# Replacements in an antibody Fv directed at DNA polymerase III subunit chi

The binder covered a surface of DNA polymerase III subunit chi from Sutterellaceae where a helix lies beside a set of strands and their adjoining loops. Aromatic and aliphatic side chains there are interspersed with arginine, lysine and a few acidic residues.

Target sequence: MKQIDFHFNVGNRLFYACRFVNKVWGMGLSVAVWSSDRMRLDDFNRRLWAFEDMSFIPHAFAGGLDAESARVILSPDPTALPDSDVLLLLDEGTPPDYENLFQRFDRVVDIVSSIPEETEAARNRYRIYLHHKYPLKAYDQGRR

Starting Fv: VH: QITLKESGPTLVKPTQTLTLTCTVSGFSLTSYNVHWIRQPPGKALEWLGVIWDDGDIYYNAAFMSRLTITKDNSKNQVVLTMNNMDPVDTATYYCARRESSQLYLDYWGQGTLVTVSS VL: DIQMTQSPSSLSASVGDRVTITCKASQDIFFTLAWYQQKPGKAPKLLIYDVSKRYTGVPDRFSGSGYGTDFTFTISSLQPEDIATYFCQQIDPNSTTFGQGTKLEIK

Predicted starting complex, target first:
């Protein structure tokens, strides 16, 4: 892992995540997407299919029929995710066994909205990253 | 109950080595990080470095060629050594603590003024 | 290297006034910002951490806010005992940078 990219003060978390995945996929990179919240992953999956009329991002859940042909893979189980260029985190906590998990990816990307509960959870994750001395870069995505 | 106290010489000649000791009470050096900060008279605070609870050490790049920070957990002491002192190094020197999971310095020593003069 | 630029460098206000001090970081820092008070001849005293959280025992008149690179410290109603130098600090686990300070005086 080279760096954790931390995007904060995001207006709509899942919409921003779709824009991010579209950009990274367009660069030819692979993305693994994790959240312990299966409902959030289902919502994100639907948004990726509906993201921009002219845009079609091939993606699948781990173990699905199309998983071997897709460069964007979703799973609630981090052990089911393939090694990829990017790990995208869409959760309030850190993944199980994150110290080993993060080493399987070139970059880890963490996205958090300005919603107070999400911000406080994100501050706790940020403290964990800083405590482990992970290379970390923060990006303010807010308009106010 | 929680205290930090800086001790050492108050007068040092140019080119000499400064050694300051931070003696702590009310907490363990195996559980808290200790920072060294100085303040030239009438000027801004300057961070010098930190020694972590686990013994990891980080220095301000501007000073790292002249600094050594060590500690003795059993003696509750953190030691700052600064080589080749110059009159511009005249300052009040502080030690301050930080809990590893937090990003603030909650307790500071009273500081000790070190004058570097011929 | 993160630089903290604080303004104004000095400020005079009357008792009861609202006082505002700003800090600007050279890059985005998320929430890693604290505010300190330093009275003459004394060690700094922590007031605000994590941008906006008051440390234990700090009066309600002290507050902080901000995002990304732009941070604000406010005293809602200045008291005579608030005469001091105030400064911000950006702090990471392995480095820290202080603002140059704002000297606050009573008219």
């Amino acid at each position: 892992m080279k760096q954790i990219d931390f995007h904060f003060n995001v207006g709509n978390r899942l919409f921003y995540a779709c824009r991010f995945v579209n950009k990274v996929w367009g660069m030819g990179l692979s993305v693994a997407v994790w959240s312990s919240d299966r409902m959030r992953l289902d919502d994100f999956n639907r948004r990726l299919w509906a993201f921009e009329d002219m845009s079609f991002i091939p993606h699948a859940f781990a173990g699905g029929l199309d998983a071997e042909s897709a460069r964007v893979i979703l799973s609630p189980d981090p052990t089911a995710l393939p090694d990829s260029d990017v790990l995208l985190l869409l959760d309030e906590g850190t993944p199980p066994d994150y110290e080993n998990l993060f080493q399987r990816f070139d970059r880890v990307v963490d996205i958090v909205s300005s919603i107070p509960e999400e911000t406080e959870a994100a501050r706790n994750r940020y403290r964990i990253y800083l405590h482990h001395k992970y290379p970390l870069k923060a990006y303010d995505q807010g308009r106010r | 109950q929680i205290t930090l106290k800086e001790s050492g010489p108050t007068l040092v000649k140019p080119t000499q080595t400064l050694t300051l000791t931070c003696t702590v009470s009310g907490f363990s050096l195996t559980s808290y990080n200790v920072h060294w900060i100085r303040q030239p008279p009438g000027k801004a605070l300057e961070w010098l470095g930190v020694i972590w609870d686990d013994g990891d050490i980080y220095y301000n790049a501007a000073f790292m060629s002249r600094l050594t920070i060590t500690k003795d957990n059993s003696k509750n002491q953190v030691v700052l050594t600064m080589n080749n002192m110059d009159p511009v190094d005249t300052a009040t020197y502080y030690c301050a603590r930080r809990e590893s999971s937090q990003l603030y310095l909650d307790y500071w020593g009273q500081g000790t003024l070190v004058t570097v003069s011929s | 290297d993160i630089q903290m630029t604080q303004s104004p460098s000095s400020l005079s206000a009357s008792v009861g006034d609202r006082v505002t001090i700003t800090c600007k970081a050279s890059q985005d820092i998320f929430f890693t910002l604290a505010w300190y008070q330093q009275k003459p001849g004394k060690a700094p005293k922590l007031l605000i951490y994590d941008v906006s959280k008051r440390y234990t025992g700090v009066p309600d008149r002290f507050s902080g806010s901000g995002y990304g690179t732009d941070f604000t410290f406010t005293i809602s109603s200045l008291q005579p005992e608030d005469i001091a130098t105030y400064f911000c600090q950006q702090i990471d686990p392995n480095s820290t940078t202080f603002g140059q300070g704002t000297k606050l005086e009573i008219k």

Binder residues are marked VH or VL, and numbering is sequential along each chain rather than by an antibody scheme. Each candidate was made from, and compared with, the best design so far, called the parent. All structures and binding outcomes came from computation, not from measurement.

## 1. Tyrosine in place of VH Asp53

VH Asp53, in CDR-H2, had no lasting contact with the target. Benchmarked against the parent, the tyrosine candidate ranked lower for predicted binding and was set aside. Its placement on the target was uncertain, and the contacts did not explain the decline.

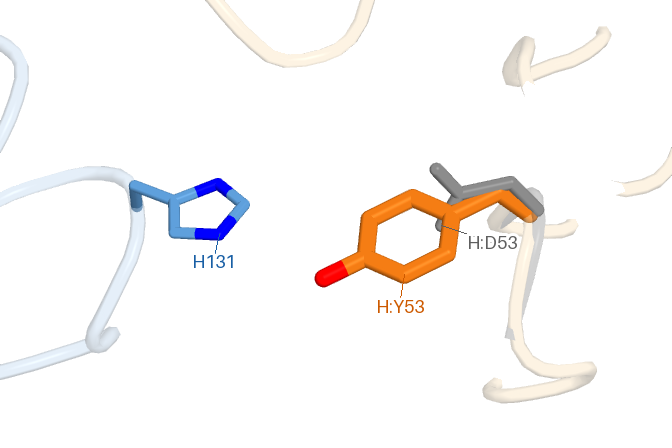
Tyrosine (orange) in place of VH Asp53 (gray), overlaid on the parent's pose, with target His131 (blue). In every panel, a dashed line is a polar contact in that particular model; the discussion ignores those that don't recur across predictions.

## 2. Aspartate in place of VH Tyr58

VH Tyr58, also in CDR-H2, rested against target Lys133. With aspartate in place, the binder was predicted to underperform the parent, which was retained. No reliable binding geometry emerged. A short carboxylate, although opposite in charge to lysine, probably could not replace the packing surface of the ring.

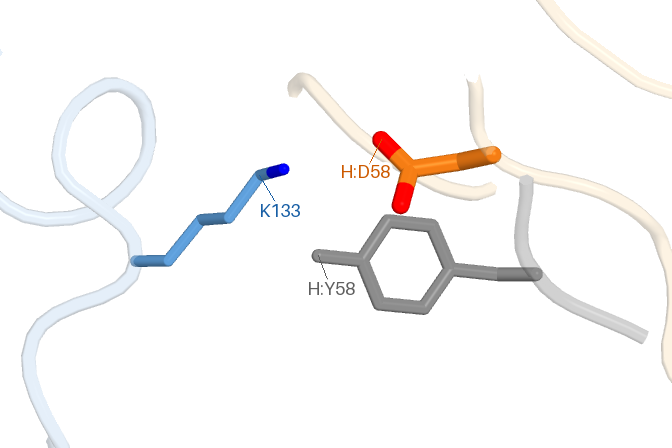
Aspartate in place of VH Tyr58, with target Lys133.

## 3. Proline in place of VL Phe31

VL Phe31, in CDR-L1, lay across Arg123, Tyr126 and Arg127 of the target helix. For proline, the model expected binding to fall, and phenylalanine stayed. The new contacts could not be assigned. Proline removes a broad aromatic face and restricts the backbone, and either effect may have contributed.

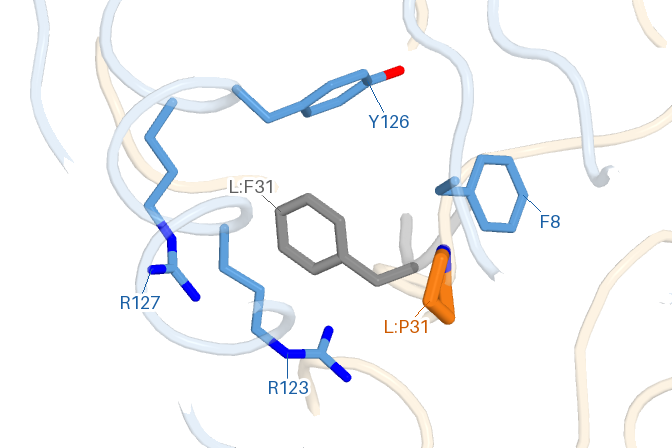
Proline in place of VL Phe31, with target Phe8, Arg123, Tyr126 and Arg127.

## 4. Tryptophan in place of VH Asp54

VH Asp54, in CDR-H2, formed a salt bridge with target Lys133. The tryptophan candidate, as modelled, bound the target far worse than the parent and was dropped. Its orientation remained unresolved. Loss of the charge pair was a likely cause, possibly compounded by the bulk of the indole.

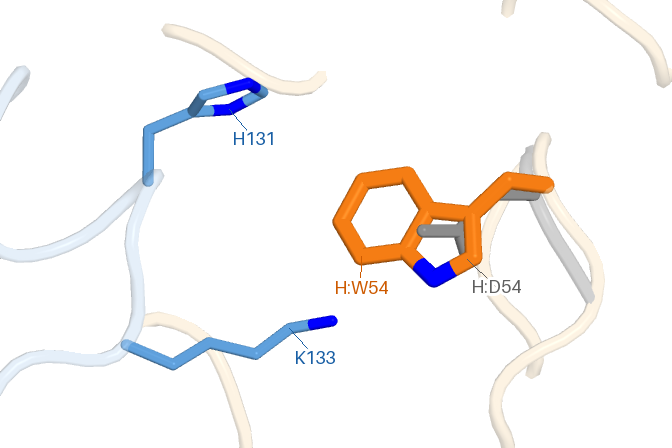
Tryptophan in place of VH Asp54, overlaid on the parent's pose, with target His131 and Lys133.

## 5. Glutamine in place of VH Asp56

VH Asp56, in the same loop, also paired with the charge of target Lys133. The computed binding outcome for glutamine, relative to the parent, was a large loss, so aspartate remained. The complex could not be modelled dependably. Glutamine can form hydrogen bonds but is neutral and longer, suggesting that charge or reach mattered here.

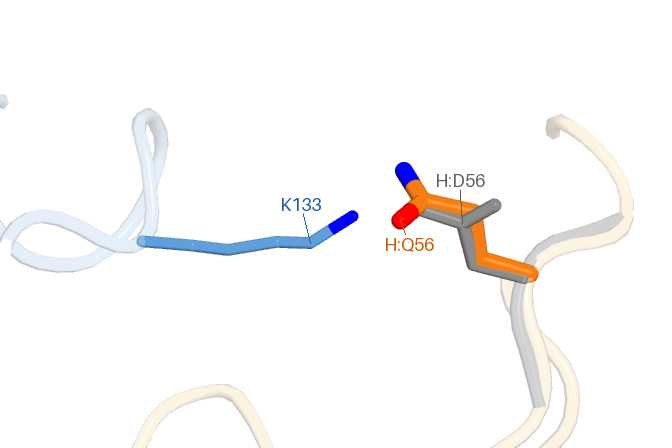
Glutamine in place of VH Asp56, overlaid on the parent's pose, with target Lys133.

## 6. Glutamine in place of VH Asp54

This replacement put an amide where VH Asp54 had bridged to target Lys133. Against the parent, the candidate ranked far lower for predicted binding and was discarded. It too lacked a well-defined placement. Since glutamine and tryptophan both fared badly, the missing carboxylate was a simpler explanation than bulk alone.

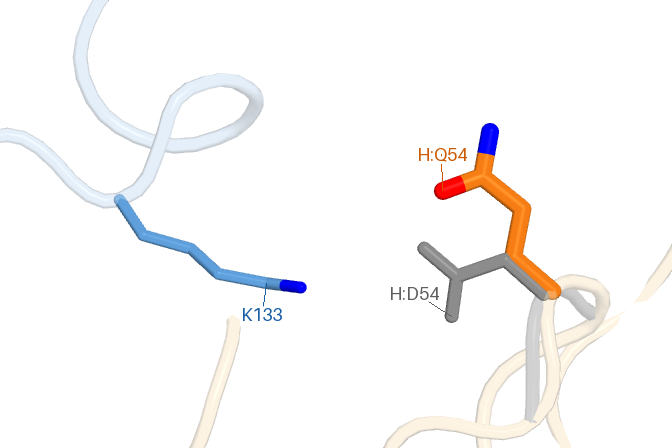
Glutamine in place of VH Asp54, overlaid on the parent's pose, with target Lys133.

## 7. Tryptophan in place of VL Phe31

The ring of VL Phe31, which contacted target Arg123, Tyr126 and Arg127, was exchanged for an indole. With tryptophan in place, the binder was predicted to fall far short of the parent and was not kept. No trustworthy arrangement was obtained. Together with the proline result, this suggested that the site suited the size and shape of phenylalanine, and that aromatic character alone was insufficient.

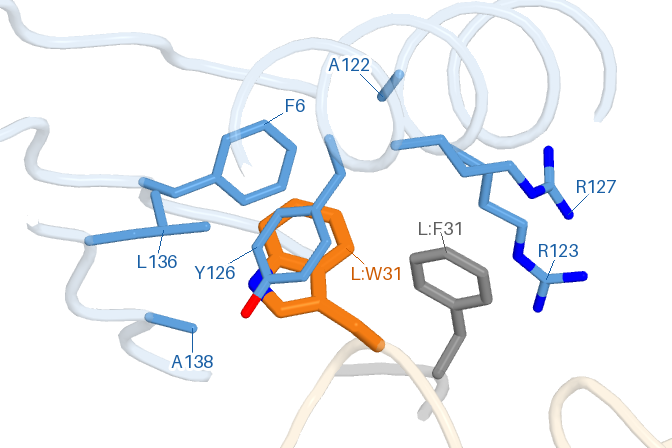
Tryptophan in place of VL Phe31, overlaid on the parent's pose, with target Phe6, Ala122, Arg123, Tyr126, Arg127, Leu136 and Ala138.

## 8. Leucine in place of VL Phe30

VL Phe30, in CDR-L1, sat against target Phe6 and Phe8 on a strand and Ala122, Arg123 and Tyr126 on the helix. For leucine, the model expected binding to fall sharply, and the parent stood. Where the leucine would sit was unclear. Although hydrophobic, it is smaller and lacks the flat ring that probably complemented this aromatic patch.

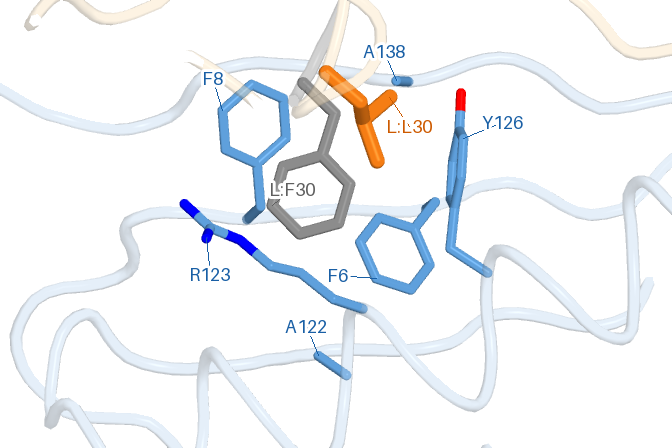
Leucine in place of VL Phe30, overlaid on the parent's pose, with target Phe6, Phe8, Ala122, Arg123, Tyr126 and Ala138.

## 9. Isoleucine in place of VL Phe30

A beta-branched side chain replaced the VL Phe30 ring that spanned the target's strand and helix. In the prediction, this candidate bound far worse than the parent, and it was not pursued. Its interface was likewise undetermined. Large losses with both aliphatic isomers pointed to the absent ring more than to the position of the branch.

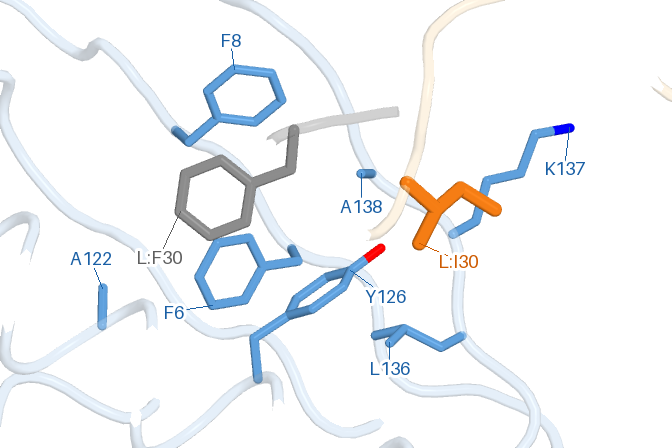
Isoleucine in place of VL Phe30, overlaid on the parent's pose, with target Phe6, Phe8, Ala122, Tyr126, Leu136, Lys137 and Ala138.

## 10. Glutamate in place of VH Gln102

VH Gln102, in CDR-H3, only grazed target Arg127. The predicted binding outcome for glutamate, compared with the parent, was a large loss, and glutamine was retained. The model settled on no clear complex, and the marginal original contact did not explain the result. An acid near arginine can still be costly if it sheds water without forming a good ion pair, although this remained conjecture.

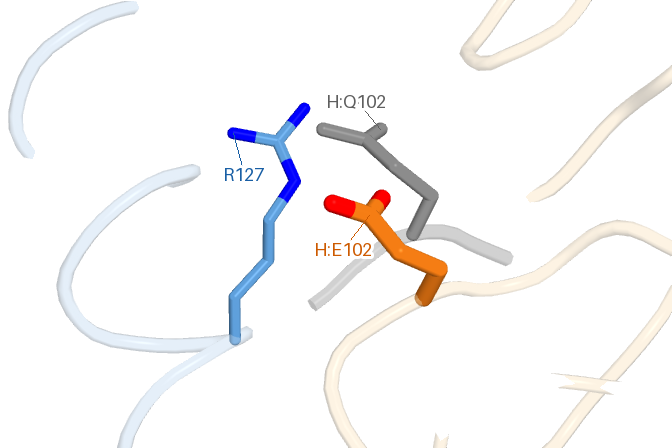
Glutamate in place of VH Gln102, with target Arg127.

## 11. Glutamine in place of VL Asp50

VL Asp50, in CDR-L2, made a salt bridge with target Arg127. Benchmarked against the parent, the glutamine candidate ranked far lower for computed binding and was rejected. Its contacts could not be established. The neutral amide presumably left this basic stretch of the helix without an important countercharge.

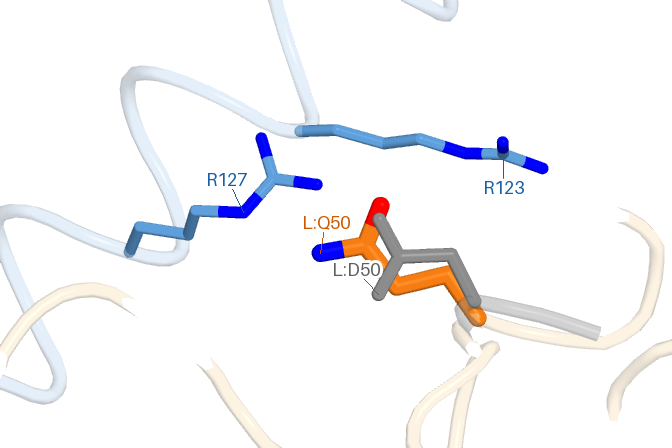
Glutamine in place of VL Asp50, overlaid on the parent's pose, with target Arg123 and Arg127.

## 12. Valine in place of VL Thr96

VL Thr96, in CDR-L3, had no persistent contact with the target. With valine in place, the binder was predicted to outperform the parent, and it became the new parent. Valine made no regular contact either, so direct interactions did not explain the gain. Exchanging a hydroxyl for a methyl group may have improved packing within the Fv.

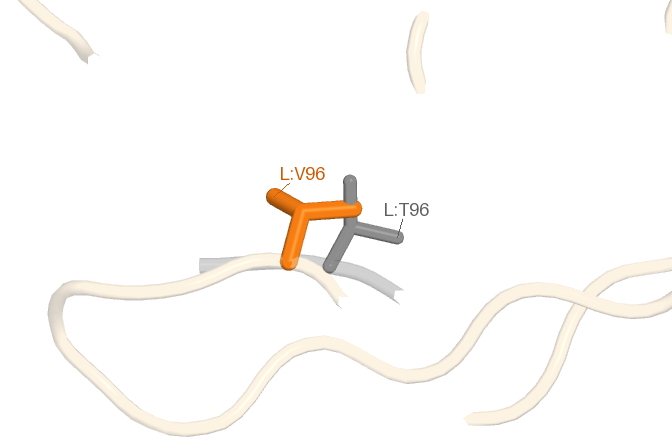
Valine in place of VL Thr96, with no target residue near enough to be drawn.

## 13. Tyrosine in place of VH Asp53, alongside VL Val96

VH Asp53, still without a stable target partner, was replaced as in candidate 1, now in the parent carrying VL Val96. For tyrosine, the model expected binding to rise greatly, and both replacements were carried forward.

VH Tyr53 lay against target His131 and hydrogen-bonded to its backbone. In CDR-H3, VH Ser100 gained a hydrogen bond to target His131, VH Ser101 met target Arg127, and VH Leu103 reached target Tyr126. VL Lys53 was no longer close to the like charge of target Arg123.

Engagement of the histidine and closer seating of CDR-H3 plausibly produced the gain. However, the same replacement had ranked lower alongside VL Thr96. Its benefit therefore appeared to depend on VL Val96, through a coupling that the contacts did not reveal.

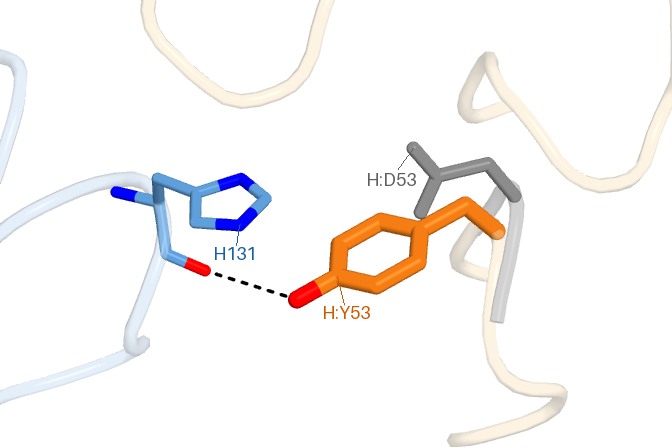
Tyrosine in place of VH Asp53, with target His131.

## 14. Threonine in place of VH Leu103

VH Leu103, in CDR-H3, leaned on target Tyr126 and Leu130. The threonine candidate, as modelled, bound the target better than the parent and was adopted.

VH Thr103 merely brushed target Leu130, while VH Tyr53 gained a further hydrogen bond to target His131. VL Lys53 again approached the positive charge of target Arg123. The smaller side chain may have let VH settle more favorably around the histidine, outweighing the lost packing and possible repulsion.

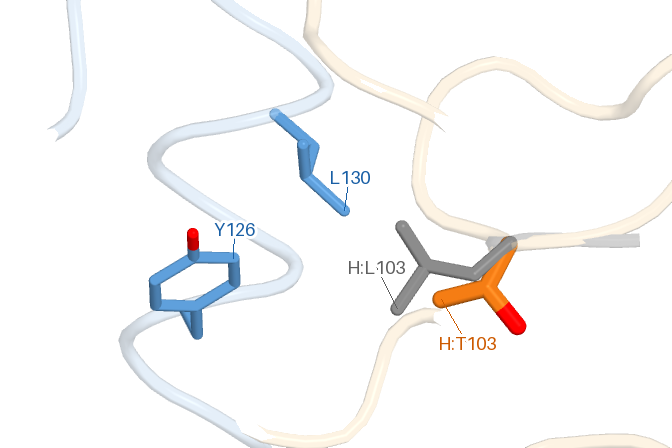
Threonine in place of VH Leu103, with target Tyr126 and Leu130.

## The resulting design and the target's preferences

Candidate 14 was the best overall and ranked far above the starting Fv for predicted binding, with a well-defined modelled interface. It carried VH Tyr53, VH Thr103 and VL Val96.

Final Fv: VH: QITLKESGPTLVKPTQTLTLTCTVSGFSLTSYNVHWIRQPPGKALEWLGVIWYDGDIYYNAAFMSRLTITKDNSKNQVVLTMNNMDPVDTATYYCARRESSQTYLDYWGQGTLVTVSS VL: DIQMTQSPSSLSASVGDRVTITCKASQDIFFTLAWYQQKPGKAPKLLIYDVSKRYTGVPDRFSGSGYGTDFTFTISSLQPEDIATYFCQQIDPNSVTFGQGTKLEIK

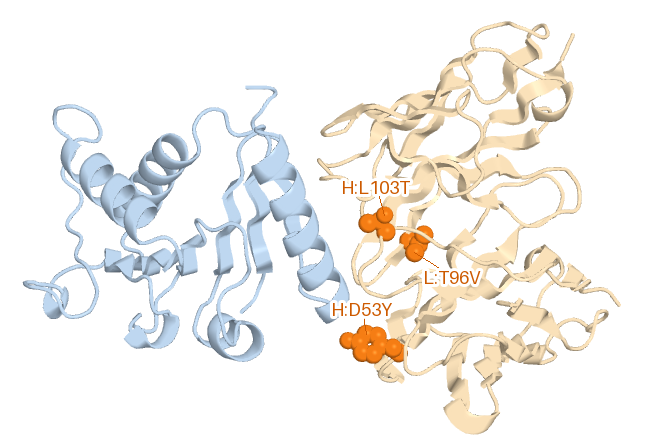
The whole final complex, with the target pale blue, the binder pale orange and the side chains that differ from the start as orange spheres.

The predictions favored phenylalanine at VL 30, against the aromatic patch of target Phe6, Phe8 and Tyr126, and at VL 31, along the helix. They also favored short acids opposite the basic residues: VH Asp54 and VH Asp56 at target Lys133, supported by the ring of VH Tyr58, and VL Asp50 at target Arg127. Target His131 was best served by tyrosine at VH 53, provided valine occupied VL 96. In that setting, the smaller threonine was preferred to leucine at VH 103.

The replacements to avoid, by these predictions, were those that neutralized any of these aspartates, made VL 30 aliphatic, put proline or tryptophan at VL 31, or introduced an acid at VH 58 or VH 102, even though a positive target residue lay nearby.